Side-chain substitutions in a helical minibinder against a melon retrotransposon protein

A lone tryptophan lies almost at the C-terminus of the target, a Ty3-gypsy retrotransposon protein from Cucumis melo var. makuwa, or possibly one domain of it. With nearby phenylalanines, it forms an aromatic patch at one end of a largely helical site. The starting design was a 91-residue minibinder with three helices. All structures and outcomes described here were computed from models of the interface, and none was measured.

Target sequence: MQLSLVKKKLKRRLQSINVESEQILILSCKKVDTIDQQELEVSKLQDEVNTLESTPTITEEAIEALATVRKSMEAAREEFKNFKWKL

Starting binder sequence: SLSEEEMEKIIESGKEFIKRLLDFEPVATELVRESSKKFPELAPILLFEFMKTELELQRMILEMYREKTGKSEGDAKKSLKEIEEEVDKEN

In silico complex, binder last:
Amino acid sequence: MQLSLVKKKLKRRLQSINVESEQILILSCKKVDTIDQQELEVSKLQDEVNTLESTPTITEEAIEALATVRKSMEAAREEFKNFKWKL
Amino acid sequence: SLSEEEMEKIIESGKEFIKRLLDFEPVATELVRESSKKFPELAPILLFEFMKTELELQRMILEMYREKTGKSEGDAKKSLKEIEEEVDKEN
């Protein structure tokens, strides 16, 4: 009973994070005028990420998926960093 | 002391940056969505990676626009919002 309840609460937590993630993804694509709100949401996510980093059971397949996403984001940052403004 | 032609070039460059950002965003959000479905335990980390990247890109265009135009942060945000809306209508 106690273990089953803990597992159920964790599942709800992960589902809540996924729903919130979709709303945040949509918000982040909207406007530069939301930068201050986005900084707040990134700070909250940093706290969640720190908690997850203390969980050592991430599978090798999951680690590879994360690396793929990180590489995609790094490539985007480099592409835009090298963007040449016309004057 | 920007000429009208110089300002027009800055606005056109900002439009091109924003167009590339609009091309990136659907690809990136789909990657994050699919990866989060496959690995629900990663969802906060994947969202963090996307939001951090998006925030950095929006900071890039804002700071470059401010540097090129000499505008305050508030005025630059307002101008870039108008440019973003114009690009959205074109797409």
């Amino acid at each position: 009973m106690q273990l089953s309840l803990v597992k159920k609460k964790l599942k709800r937590r992960l589902q809540s994070i996924n729903v919130e993630s979709e709303q945040i993804l949509i918000l982040s694509c909207k406007k530069v005028d939301t930068i201050d709100q986005q900084e707040l949401e990134v700070s909250k996510l940093q706290d969640e990420v720190n908690t997850l980093e203390s969980t050592p059971t991430i599978t090798e397949e999951a680690i590879e998926a994360l690396a793929t996403v990180r590489k995609s984001m790094e490539a985007a940052r480099e592409e835009f960093k090298n963007f040449k403004w016309k004057l | 002391s920007l000429s009208e032609e110089e300002m027009e070039k800055i606005i056109e460059s900002g439009k091109e940056f924003i167009k590339r950002l609009l091309d990136f965003e659907p690809v990136a959000t789909e990657l994050v969505r699919e990866s989060s479905k496959k690995f629900p335990e990663l969802a906060p980390i994947l969202l963090f990676e996307f939001m951090k990247t998006e925030l950095e890109l929006q900071r890039m265009i804002l700071e470059m626009y401010r540097e090129k135009t000499g505008k305050s942060e508030g005025d630059a945000k307002k101008s870039l919002k108008e440019i973003e809306e114009e690009v959205d209508k074109e797409n």

The binder's first helix lay against the aromatic patch, its second ran along the target's helices, and its third contributed mainly charged contacts. Each step altered the binder and was compared with the best design so far.

The first step introduced I10T, and predicted binding trailed that of the starting design. In the binder's first helix, I10 had rested against target W85 and L87, whereas threonine made no lasting contact. The pose shifted, and binder S13 lost its hydrogen bond to the backbone of target K86. A smaller, more polar side chain was probably a poorer partner for this hydrophobic tail.

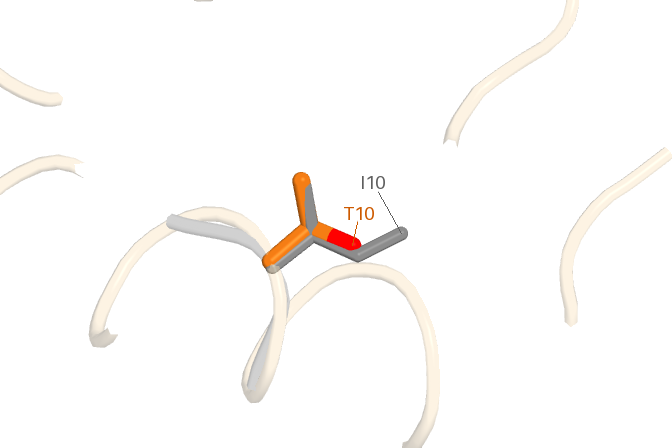
I10T with the old binder laid onto the new pose, in the close-up colours of gray for old side chains, orange for new and blue for target residues, although none of the latter is near enough to be drawn here. These views use one predicted model apiece and draw its polar contacts as dashes; a bond that most other predictions lack is treated as absent in the text.

The next step combined L47T, F48Y and M51K in the second helix, and the modeled complex suggested unchanged binding. T47 kept the leucine's contacts, while Y48 lost target V49 but hydrogen-bonded to target Q46. K51 gave up target E41, V42 and L45 and reached L25 and the backbone of L27. New hydrogen bonds may have offset lost packing, and the starting design was retained.

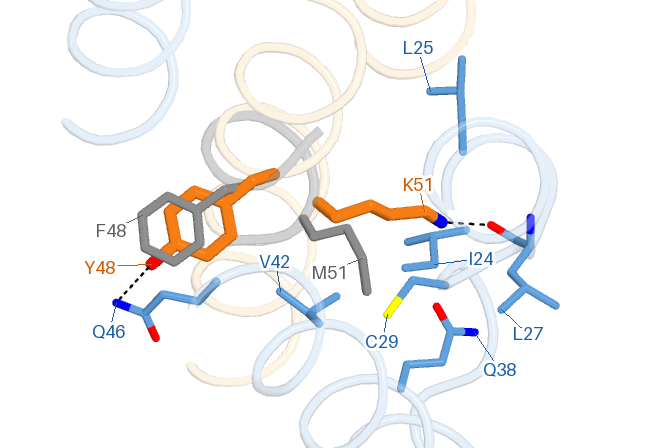
M51K and F48Y among target I24, L25, L27, V42 and Q46.

K9R appeared inconsequential for predicted binding. The first-helix lysine had only grazed target K86 and L87, whereas arginine lay against L87 and hydrogen-bonded to its backbone. A bond to the exposed final residue of a chain may be worth little, and K9R was not kept.

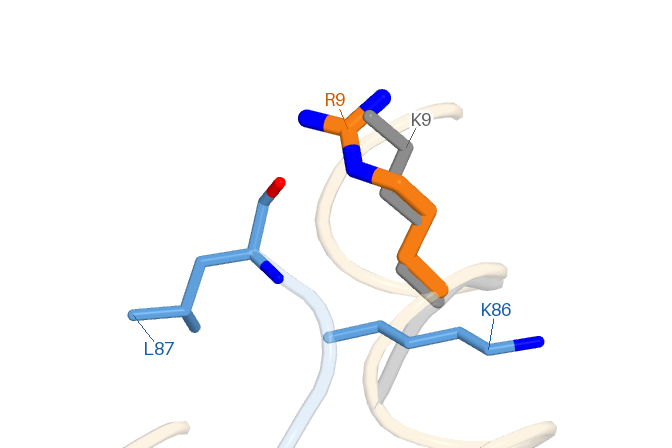
K9R beside target K86 and L87.

With S13D, predicted binding resembled that of the best design so far. Aspartate preserved the serine's contact with target W85 and its hydrogen bond to the K86 backbone, and added packing against K86. Binder I10 and I61 lost contact with W85, however, which may have cancelled the gain. The serine was retained.

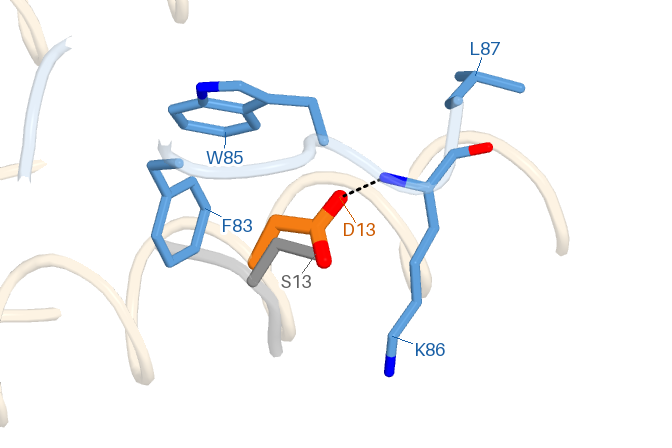
S13D with target F83, W85, K86 and L87.

Models of F24M, K38M and E41A together suggested looser binding. In the first helix, F24 had spanned target M73, A76 and F80, but methionine reached only A76. Binder position 38 had no stable contact either way, and position 41 remained marginal. Loss of the broad aromatic ring was the likeliest cause, although it was not tested alone.

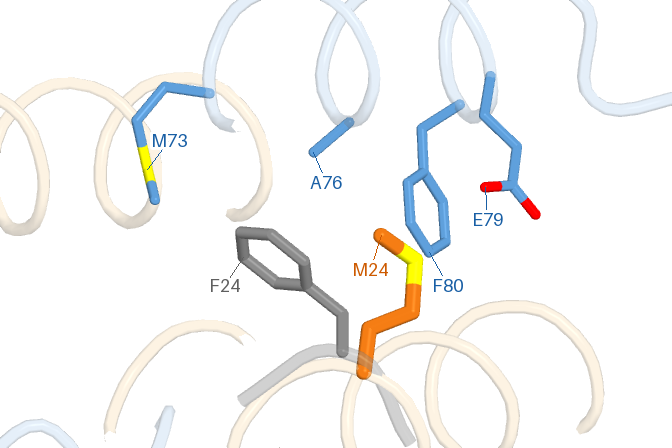
F24M near target M73, A76, E79 and F80.

The combination of S13D, L47T and F48Y appeared neutral for predicted binding and was set aside. D13 added contacts with target F83 and K86, while T47 lost target I24 and binder I10 lost target W85. Y48 retained all the phenylalanine's partners, target V42, L45, Q46 and V49, suggesting that either ring could cover this surface.

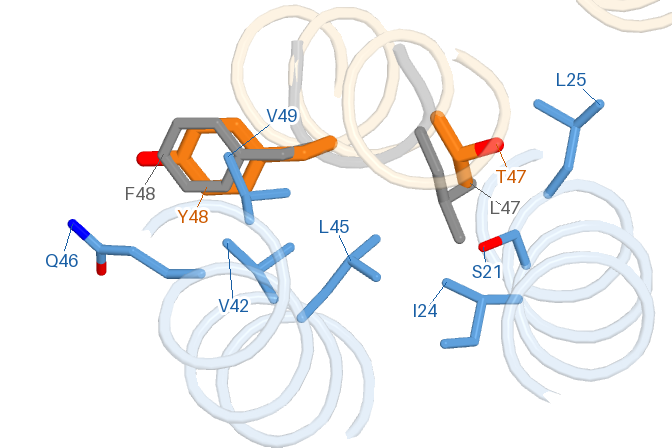
F48Y and L47T among target S21, L25, V42, L45, Q46 and V49.

Predicted binding by the F17L variant surpassed that of the best design so far. In the first helix, F17 had contacted target F80 and F83, and leucine kept both while also reaching W85. Binder S13 gained target F83, and binder R20 formed a salt bridge with target E79, although some second-helix packing was lost. The smaller, branched side chain may have fitted more readily among the target's rings. F17L was carried forward.

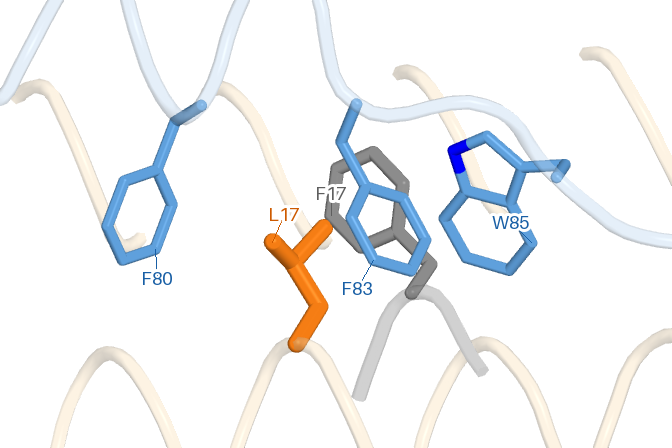
F17L against target F80, F83 and W85.

The modeled complex suggested that L21Y, L47T and K77R together loosened binding. Y21 stayed on target F80, and R77, in the third helix, kept the lysine's salt bridge to target D36. Binder L47 had by now settled against target L14, and threonine exchanged that contact for a hydrogen bond to target S21. Binder R20 also lost target F80. Reduced packing was a plausible cause, but L47T had been tolerated in earlier combinations and could not be singled out.

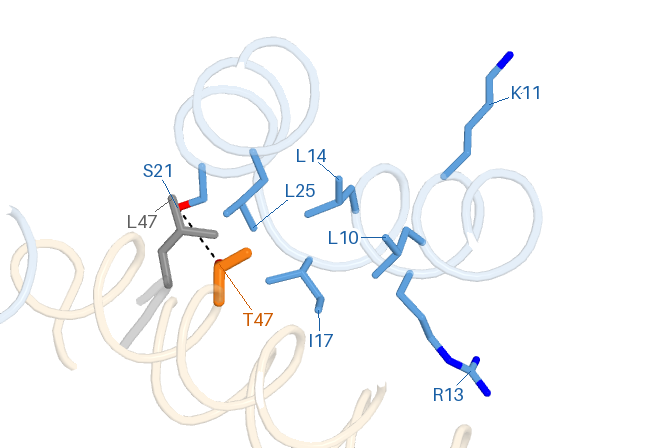
L47T near target L14, I17, S21 and L25.

The set L21I, F24L and M64I appeared strongly detrimental to predicted binding. I21 still met target F80, but L24 lost target M73 and scarcely reached A76. In the second helix, I64 kept target W85 and lost K81. Packing around the aromatic patch thinned elsewhere too. As with F24M, removal of the ring accompanied a decline, though other substitutions again clouded the attribution.

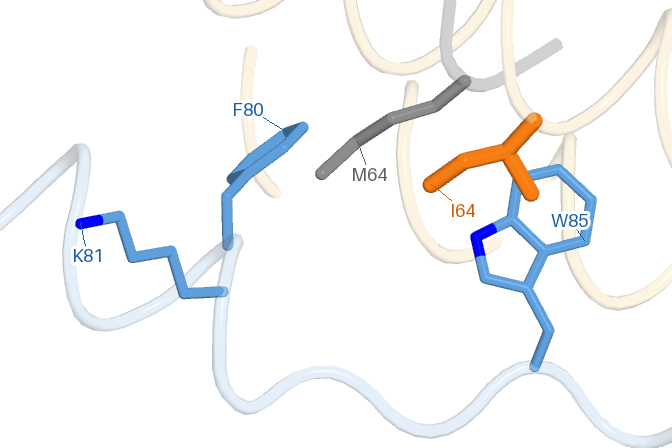
M64I beside target F80, K81 and W85.

With S13A, A43I and F48E, predicted binding fell behind that of the best design so far. Lacking a hydroxyl, A13 lost the hydrogen bond to the target's K86 backbone, along with contacts to F83 and W85, and touched L87 instead. I43 merely brushed target L14. E48 lost target V42 and L45 and placed a charge on a largely nonpolar surface. The changes at binder positions 13 and 48 could each have contributed.

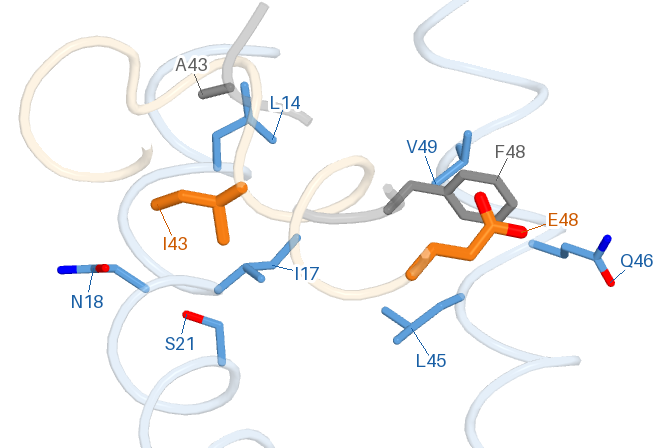
F48E and A43I near target L14, L45, Q46 and V49.

Modeling suggested that F39Y left binding unchanged, and it was not adopted. In the loop between the binder's first and second helices, both rings lay against target E61, A62 and A65. The added hydroxyl found no hydrogen-bonding partner on the target.

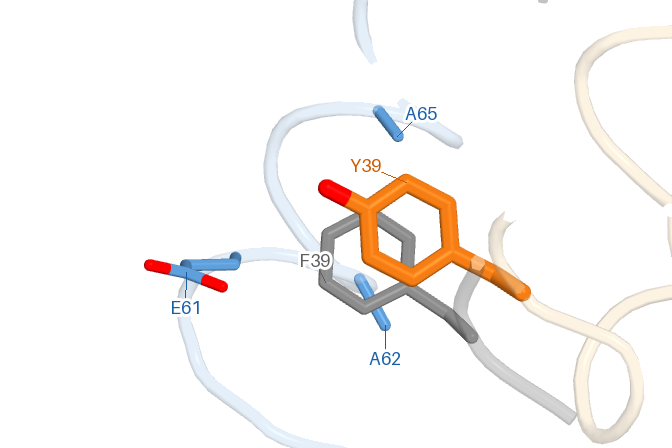
F39Y against target E61, A62 and A65.

Together, L21F, V32I and E56K appeared to make no difference to predicted binding and were not kept. F21 remained on target F80, and I32, also in the first helix, firmed up a marginal contact with target M73. In the second helix, E56K replaced a salt bridge to target R77 with a pairing of like charges. Either that bridge mattered little or the new packing compensated.

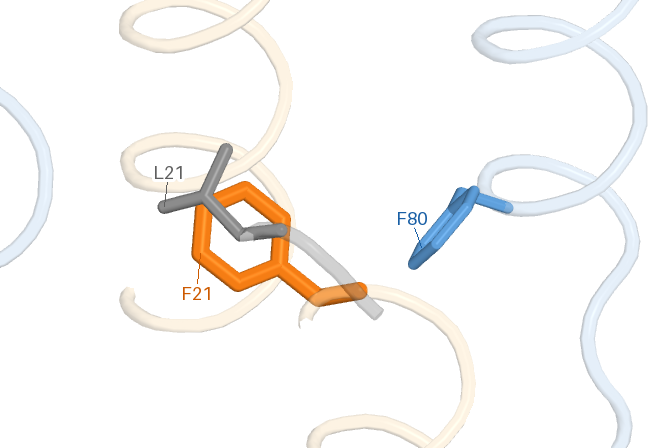
L21F beside target F80.

Predicted binding by the E25D variant trailed that of the best design so far. In that design, E25 of the first helix formed a salt bridge with target K31, whereas aspartate held no steady contact. The charge was the same, so the shorter reach was the likely difficulty.

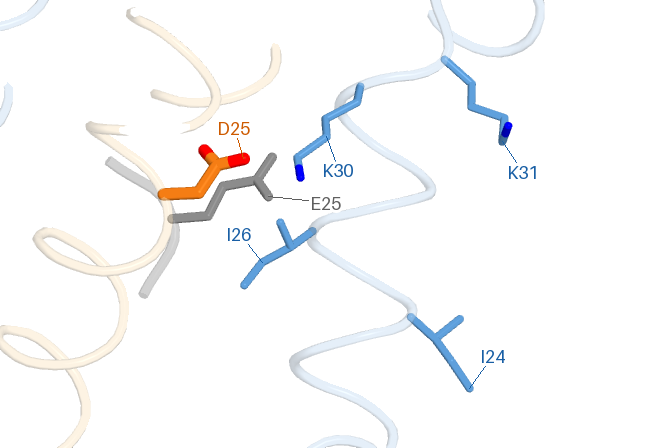
E25D near target I24, I26, K30 and K31.

Models of E25R, S35L and E84M together suggested weaker binding. R25 replaced the salt bridge to target K31 with a hydrogen bond to its backbone. L35, in the first helix, gained target A65, and M84, in the third, settled on target V32, while binder I45 lost target L52 and E53. Losing the bridge may have mattered, as with E25D, but its effect was not isolated.

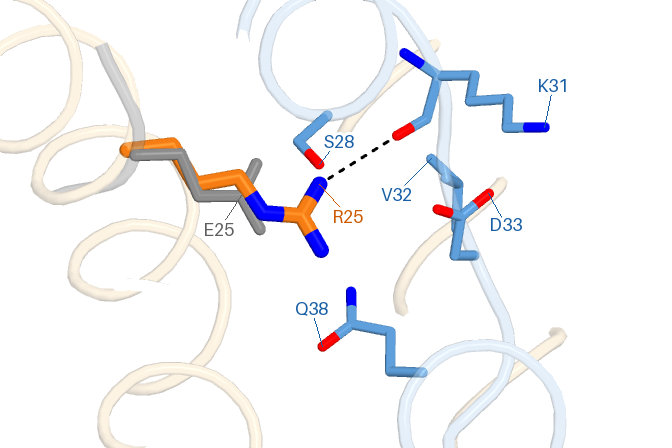
E25R near target S28, K31, V32 and D33, with the old binder laid onto the new pose.

The combination of S13D, F50A and D88A appeared beneficial to predicted binding and was carried forward. D13 kept the serine's contacts and added a salt bridge to target K86, which binder E12 also engaged. In the second helix, F50A reduced packing on target M73 to a glancing touch, and binder position 88 had no stable contact before or after. Charge pairing with K86 offered one explanation, but S13D alone had been neutral in the starting design, so no single substitution could be credited.

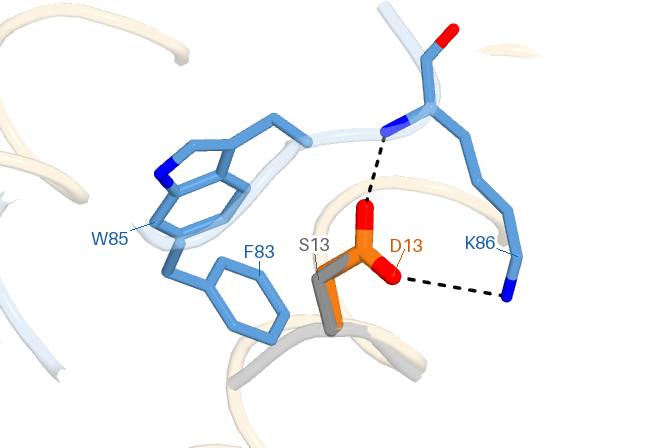
S13D with target F83, W85 and K86.

With R59Q, predicted binding dropped below that of the best design so far. In the second helix, R59 had lain against target I35 and formed salt bridges with D36 and E39. Glutamine offered only a hydrogen bond to E39. This acidic patch probably suited a long, positively charged side chain better.

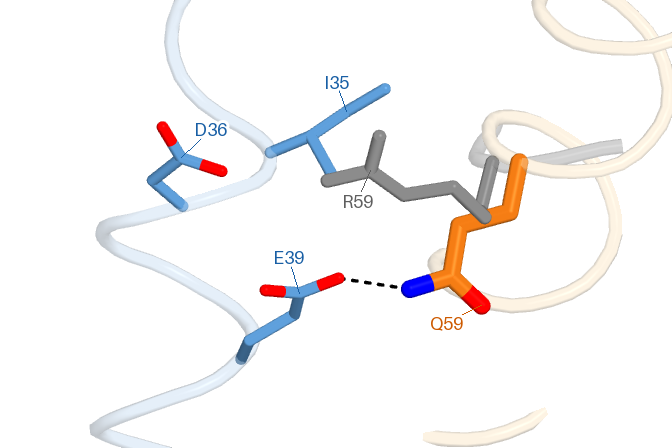
R59Q facing target I35, D36 and E39.

The modeled complex suggested that L55Y loosened binding. In the second helix, L55 had contacted target Q38 and V42. Tyrosine kept both, added I35 and E39, and hydrogen-bonded to E39. These contacts did not explain the decline.

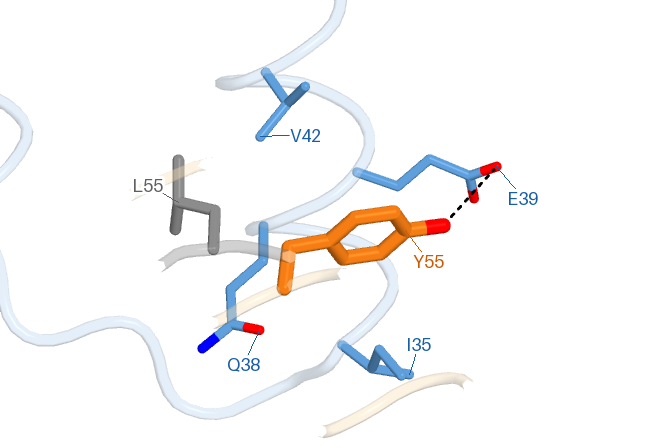
L55Y among target I35, Q38, E39 and V42.

The best design overall thus carried F17L together with S13D, F50A and D88A. Its interface was modeled with confidence, and it was predicted to bind far better than the starting design.

Final binder sequence: SLSEEEMEKIIEDGKELIKRLLDFEPVATELVRESSKKFPELAPILLFEAMKTELELQRMILEMYREKTGKSEGDAKKSLKEIEEEVAKEN

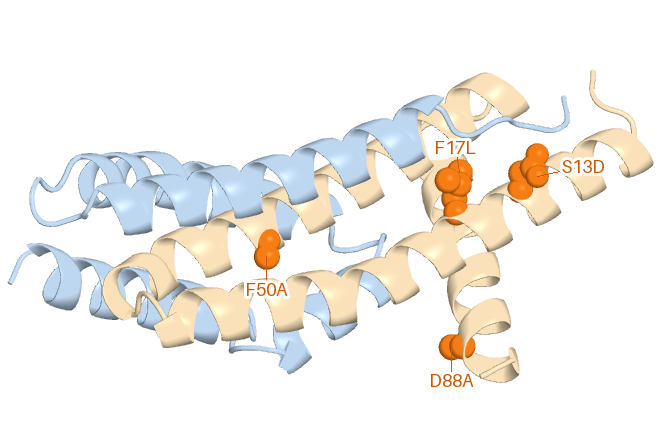
The whole final complex, with the target in pale blue, the binder in pale orange and side chains that differ from the start as orange spheres.

Taken together, the predictions favored close hydrophobic packing around target F80, F83, W85 and L87, with isoleucine at binder position 10 and leucine rather than phenylalanine at 17. Less directly, they favored an aromatic ring at binder position 24, against target M73 and A76. Phenylalanine or tyrosine served at binder position 39, against target A62 and A65, and at 48, against target V42 to V49. Among polar residues, the models favored arginine at binder position 59 for target D36 and E39, glutamate at 25, and serine or aspartate at 13 to hydrogen-bond with the target's K86 backbone.

The predictions disfavored threonine at binder position 10, a shorter acid at 25, glutamine at 59 and tyrosine in place of leucine at 55. On the weaker evidence of combined substitutions, they also argued against removing the rings at 24 and 48 or the hydrogen-bonding group at 13.